Engineer: The target is a B30.2/SPRY domain-containing protein from Toxicofera.

Target sequence: MYVDRAQLCNDFLQFPESDNETFSEPQNKVEMMLDPKTAFPTLILSEDRKSVYMGDRAQDFPDNLERFNFFPCVLGTEGINSGTLQWVVEVGKAKQWAIGAVRESIERKGYLNIRATEGFWVLQLMDGEYEVTTTPKTILPLWKTVRRILVVLEFSLGKLSFYDVDSMEIIFTFNYPFSEKMFPFFLTWDKKNPLKISTNYSVK

Starting minibinder sequence: GPLTEEEQKQIAAELAEVFEIEDIKEAKKKLKELMEKFGASPKQLAEVHAKYLNDMKGTVKIGFLVDALAR

Analyst: All structures and binding effects here are computed predictions, not measurements.

Engineer: The first variant changes the binder's M to P at position 56 and A to D at position 70. M56, in helix 4, rests against target F40, P41 and A58, while A70, in a loop, grazes target Y111 and K137. Should this count as a gain in binding?

Analyst: No, it is predicted to lose binding, so the start remains the baseline. No reliable bound arrangement emerges. Proline may disturb the helix and remove a hydrophobic contact, but the two changes are not separated.

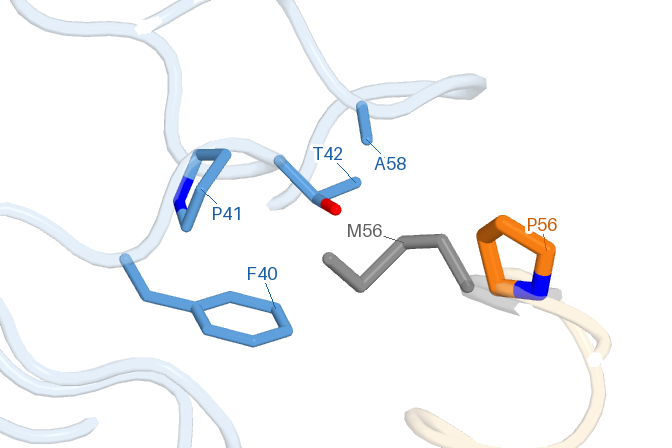
M to P at binder position 56, with the old side chain gray, the new one orange, and target F40, P41, T42 and A58 blue. Only one of the repeated predictions is pictured each time, with dashes for its possible hydrogen bonds; the text counts only contacts that most of the models share.

Engineer: Binder A46, in helix 3, sits against target F70. Is A to F at position 46 better, worse or the same as the baseline?

Analyst: Far worse in the prediction, with no dependable placement on the target. There is probably too little room beside F70 for another ring.

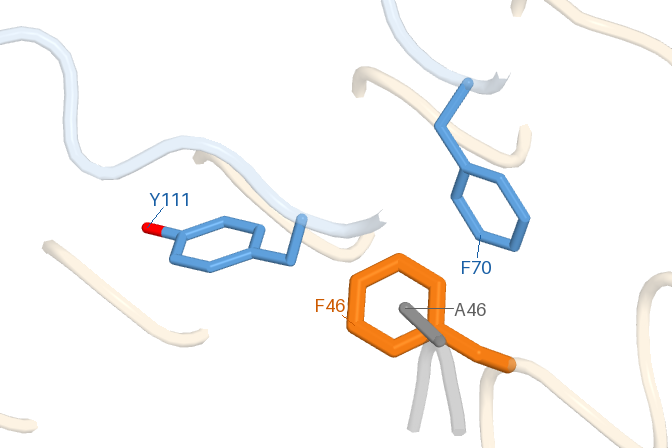
A to F at binder position 46, with target F70 and Y111.

Engineer: Binder D67, in helix 4, lies against target M126 and W189 and hydrogen-bonds to the latter. Does D to S at position 67 weaken or strengthen the grip?

Analyst: It strengthens the predicted grip, and S67 joins the baseline. Serine only brushes target F71, M126 and W189, and binder V66 loses its packing with target F70. The likely benefit is removing a charge from hydrophobic surroundings, where shedding its water is costly.

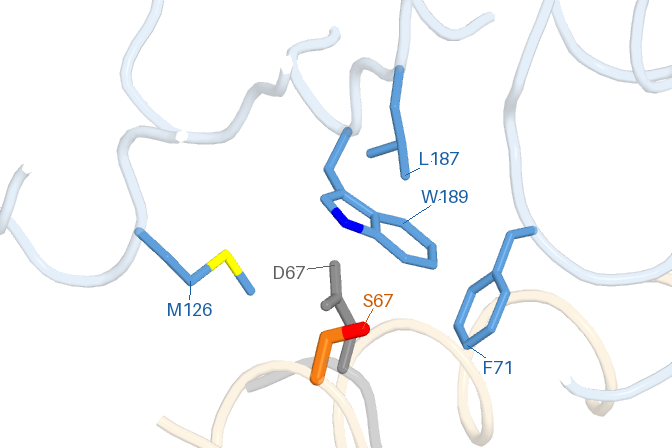
D to S at binder position 67, with target F71, M126, L187 and W189.

Engineer: Take A to I at position 46 with F to V at position 64. A46 meets target F70, and F64, in helix 4, meets target Q96, M126 and W189. Is it true that binding is unaffected?

Analyst: No, predicted binding drops sharply, and no convincing complex forms. Isoleucine may crowd F70, and valine may cover too little of the ring's former surface. Either could be responsible.

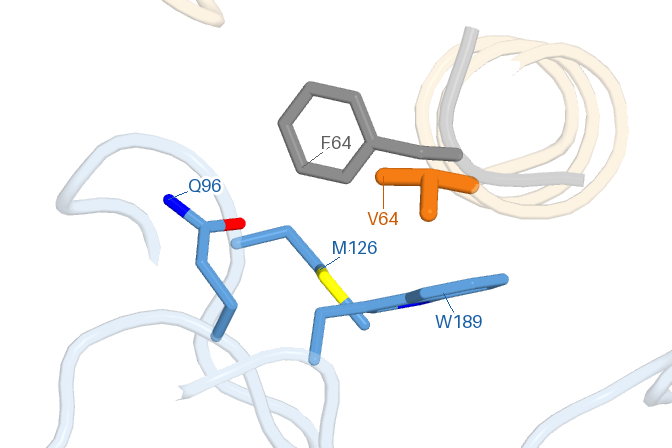
F to V at binder position 64, with target Q96, M126 and W189.

Engineer: The binder's terminal R71 lies along target M126, D127 and E129, forming a salt bridge with E129. Does R to L at position 71 gain binding?

Analyst: No, the computed loss is large. Leucine makes only glancing contact with target Y111 and R115. A hydrophobic side chain may be a poor partner for the acidic patch that arginine occupies.

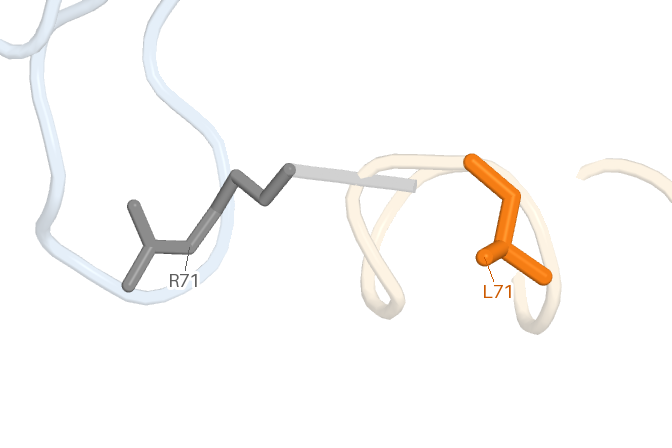
R to L at binder position 71, with the old binder superimposed on the new pose.

Engineer: Binder G63, in helix 4, just reaches target F70, F71 and W189. Is G to M at position 63 better, worse or the same?

Analyst: Much worse by prediction, leaving the binding arrangement uncertain. The helix probably passes too close to those rings to admit a long side chain.

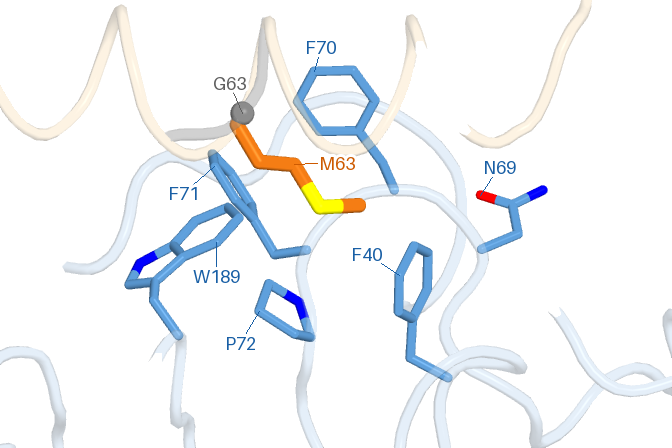
G to M at binder position 63, overlaid on the earlier pose, with target F40, F70, F71 and W189.

Engineer: Consider F to Q at position 64 with A to H at position 68, both in helix 4. F64 covers target Q96, M126 and W189, while A68 skims target M126 and D127. Does the pair weaken or strengthen the grip?

Analyst: It weakens the modelled grip. H68 presses against target M126 and D127 and hydrogen-bonds to D127, E129 and E131, but Q64 keeps only W189. Binder S67 gains packing with target W189, while binder V60 loses it and binder V66 loses target F71. The new polar bonds apparently fail to repay the lost hydrophobic contact, though neither change is isolated.

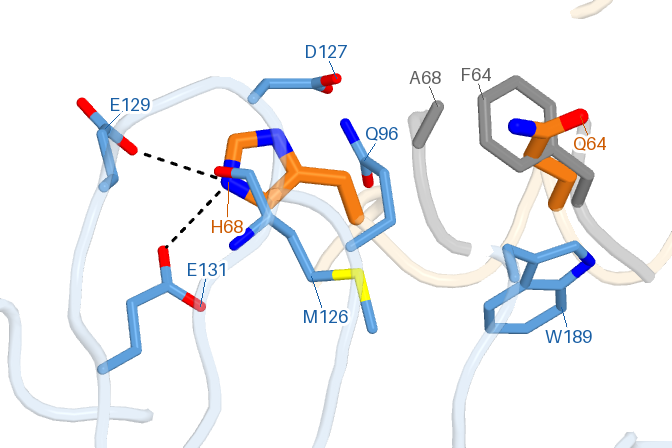
F to Q at binder position 64 and A to H at position 68, with target Q96, M126, D127, E129, E131 and W189.

Engineer: Take G to S at position 63, where glycine lightly touches target F70, F71 and W189. Is it true that this leaves binding unaffected?

Analyst: No, predicted binding rises greatly, and S63 joins S67 in the baseline. The new serine nestles against F70 and F71 and hydrogen-bonds to W189. That tryptophan also gains packing with binder S67 and loses it with binder V60. Serine seems small enough to fill the gap while offering the tryptophan a polar partner.

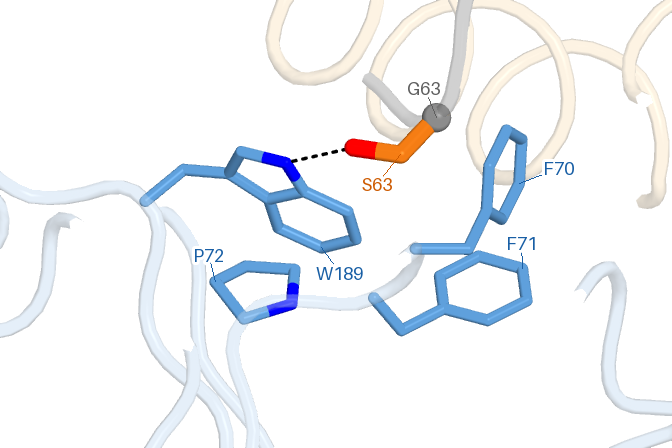
G to S at binder position 63, with target F70, F71, P72 and W189.

Engineer: Now T to F at position 59 with F to M at position 64. T59, in helix 4, contacts target F40 and F70, and F64 contacts target Q96, M126 and W189. Is this a gain-of-binding variant?

Analyst: No, it is expected to lose heavily, with no trustworthy fit. A ring at 59 may crowd the target's phenylalanines, or methionine may replace the flat F64 ring poorly.

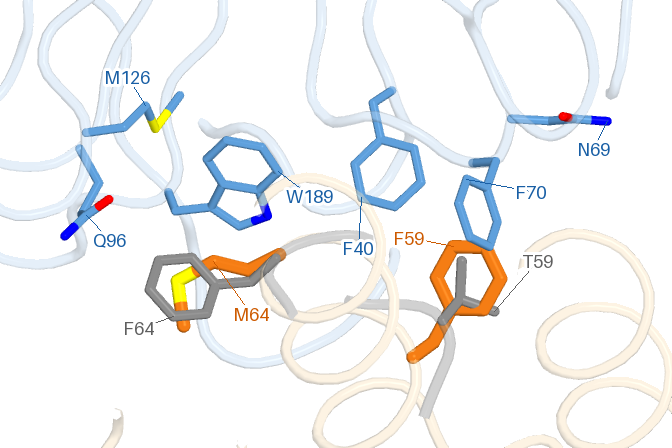
T to F at binder position 59 and F to M at position 64, with target F40, F70, Q96, M126 and W189.

Engineer: Binder K43, in helix 3, leans on target Y111. Is K to I at position 43 better, worse or the same as the baseline?

Analyst: Worse, as predicted binding goes. Isoleucine still meets Y111, so the contacts do not explain the loss.

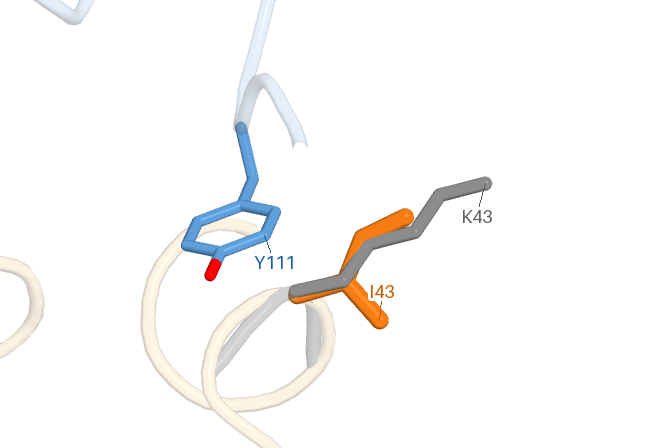
K to I at binder position 43, with target Y111.

Engineer: Binder A68 has only slight contact with target M126 and D127. Does A to S at position 68 weaken or strengthen the grip?

Analyst: Neither, the computed grip is essentially unchanged, and the baseline keeps alanine. Serine hydrogen-bonds to D127, while binder V66 loses its packing with target F71. The effects may cancel.

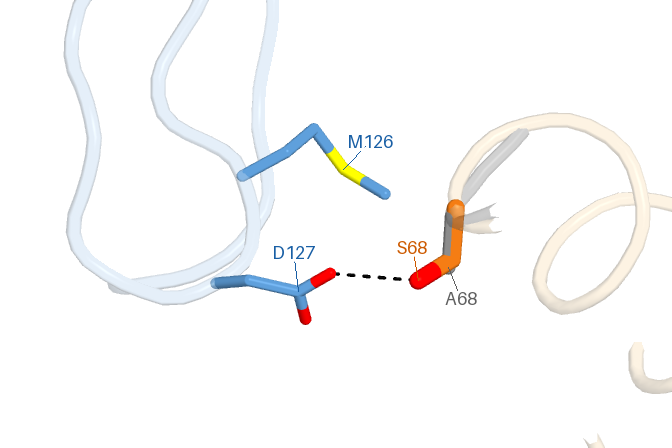
A to S at binder position 68, with target M126 and D127.

Engineer: Binder V60, in helix 4, rests on target F40 and M54. Is it true that V to A at position 60 leaves binding unaffected?

Analyst: No, predicted binding falls steeply. Alanine keeps both neighbors and adds a backbone hydrogen bond to target W189, but packing is lost between binder M56 and target T42, and between binder V66 and target F71. Valine's bulk may help seat the helix, although the contacts hardly explain so large a drop.

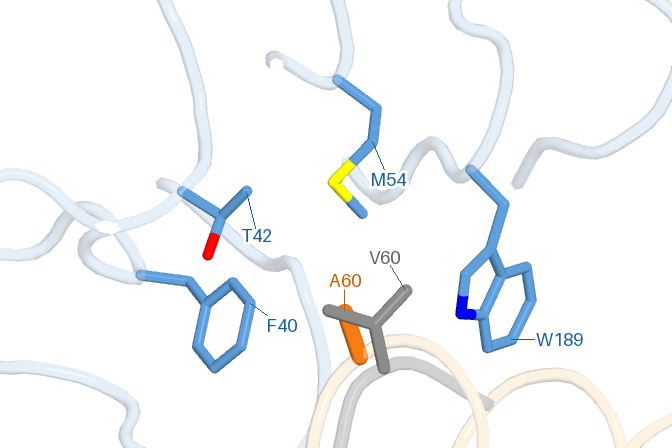
V to A at binder position 60, with target F40, T42, M54 and W189.

Engineer: Consider S to F at position 67 with A to D at position 70. S67 lies against target W189, and A70 grazes target R115. Should this count as a gain in binding?

Analyst: Yes, it gains predicted binding, and both changes enter the baseline. F67 fits among target F71, I114, Q124, M126 and W189. D70 forms salt bridges with target R115 and K137, plus a backbone hydrogen bond to K137. Binder V60 adds a backbone hydrogen bond to target W189. Filling a largely hydrophobic pocket and pairing charges could both help, but their shares are unknown.

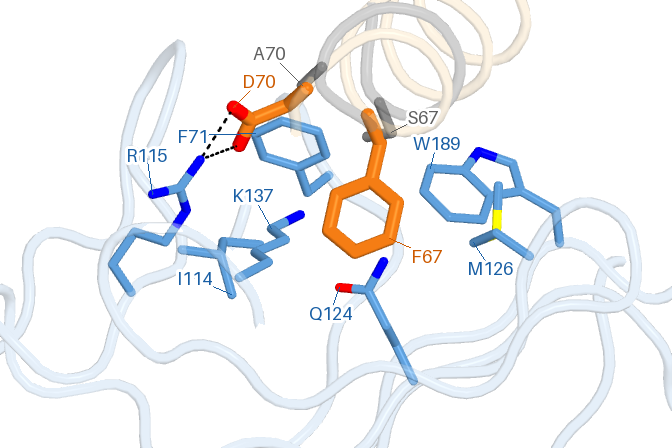
S to F at binder position 67 and A to D at position 70, with target F71, I114, R115, Q124, M126, K137 and W189.

Engineer: Take S to V at position 63 with F to I at position 64. S63 touches target F70 and F71 and hydrogen-bonds to W189, while F64 covers target Q96, M126 and W189. Is that better, worse or the same?

Analyst: Far worse in the prediction, with no reliable placement. Valine lacks serine's hydroxyl, isoleucine lacks the ring, and both branch near the backbone, which can be awkward in a tightly seated helix. Any of these could contribute.

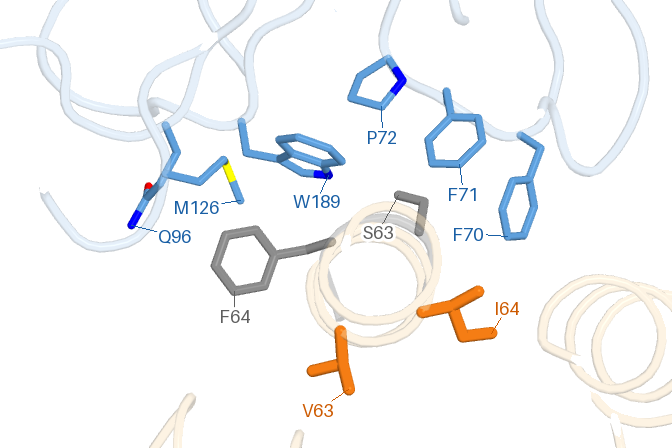
S to V at binder position 63 and F to I at position 64, overlaid on the earlier pose, with target F70, F71, Q96, M126 and W189.

Engineer: Now I to K at position 62 with R to M at position 71. I62, in helix 4, sits on target F70, and R71 now forms salt bridges with target E129 and E131. Does the pair weaken or strengthen the grip?

Analyst: It greatly weakens the modelled grip, and the binder sits differently. K62 just brushes target Q96, while M71 lies against target Y111 and makes a backbone hydrogen bond to R115. A charge beside F70 or a hydrophobic terminus might disfavor the earlier arrangement.

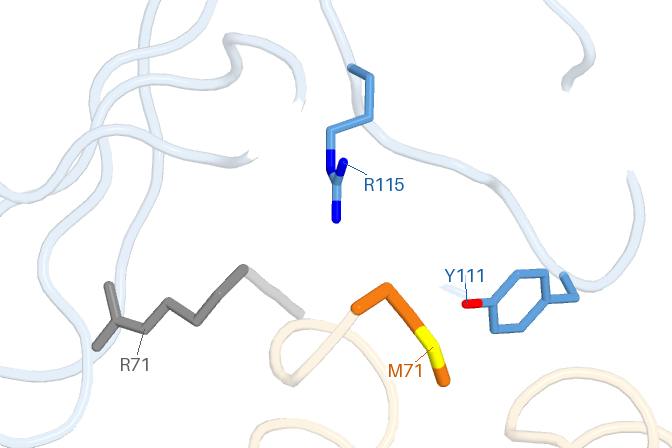
R to M at binder position 71, with the old binder superimposed on the new pose, beside target Y111 and R115.

Engineer: Take R to S at position 71, where arginine pairs with target E129 and E131. Is it true that binding is unaffected?

Analyst: Yes, predicted binding is essentially unaffected, and the baseline keeps arginine. S71 makes a backbone hydrogen bond to target R115. The arginine's salt bridges thus look dispensable here. The earlier loss with leucine may reflect its hydrophobicity, or a baseline still lacking F67 and D70.

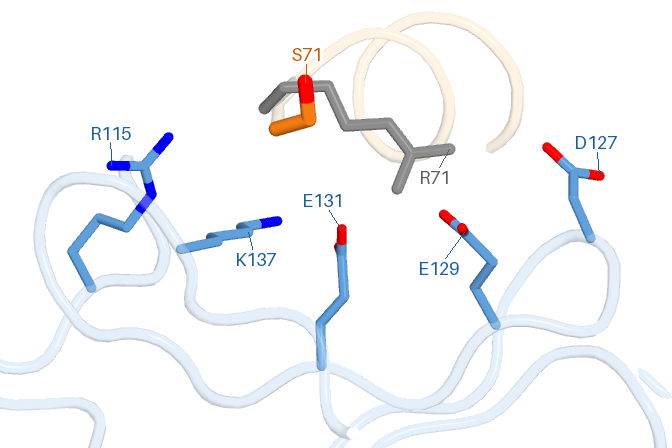
R to S at binder position 71, with target R115, D127, E129, E131 and K137.

Engineer: Binder S63 sits against target F70 and F71 and hydrogen-bonds to W189. Is S to M at position 63 a gain-of-binding variant?

Analyst: No, the computed loss is large, with no convincing complex. As when it replaces glycine, methionine probably overfills the space, and here it also removes the hydroxyl.

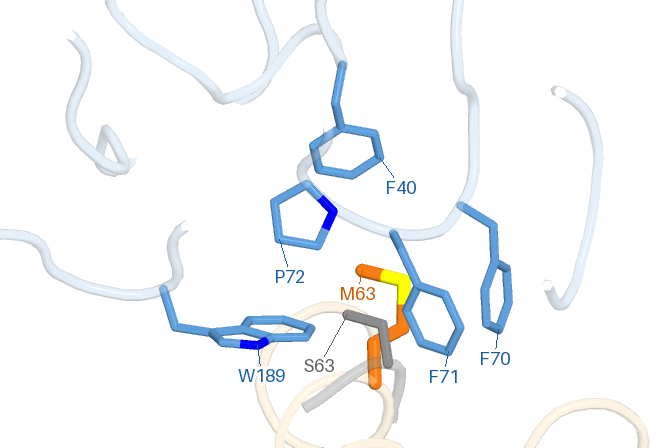
S to M at binder position 63, with target F40, F70, F71, P72 and W189.

Engineer: Which design is best overall?

Analyst: The one carrying G to S at position 63, D to F at position 67 and A to D at position 70. It is predicted to bind far better than the start, with a confidently modelled interface.

Its sequence: GPLTEEEQKQIAAELAEVFEIEDIKEAKKKLKELMEKFGASPKQLAEVHAKYLNDMKGTVKISFLVFALDR

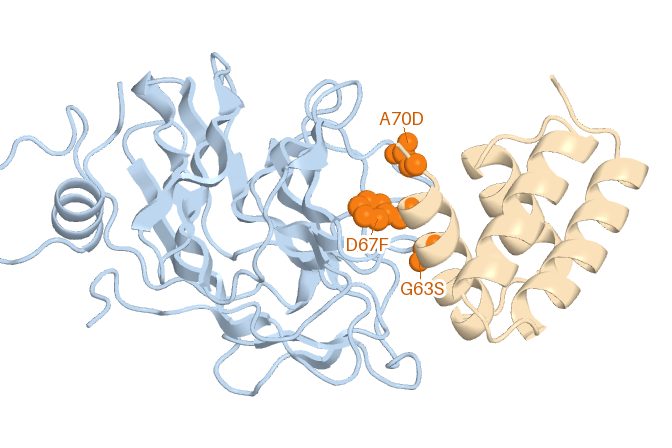
The final complex, with the target pale blue, the binder pale orange, and side chains that differ from the start as orange spheres.

Engineer: What does this target want from a binder?

Analyst: The predictions favor helix 4 lying closely against the target's aromatic F40, F70, F71 and W189. The clearest preferences on the binder are a small hydrogen-bonding serine at 63, valine over alanine at 60, and an uncharged residue at 67. The best result combines phenylalanine at 67 with aspartate at 70, which faces target R115 and K137.

Binder M56, T59, I62, F64 and V66 supply mostly hydrophobic packing, though none is changed alone. In helix 3, the predictions favor small A46 against target F70, and lysine over isoleucine at 43. Binder K28 pairs with target D127, but its value is untested. Position 71 accepts arginine or serine in the best design.

The predictions argue against bulk at 46 or 63, a hydrophobic residue at 71, and probably proline at 56. Every variant replacing F64 fares worse, always alongside another change, and extra hydrogen bonds from position 68 bring no predicted gain in variants that also lose packing.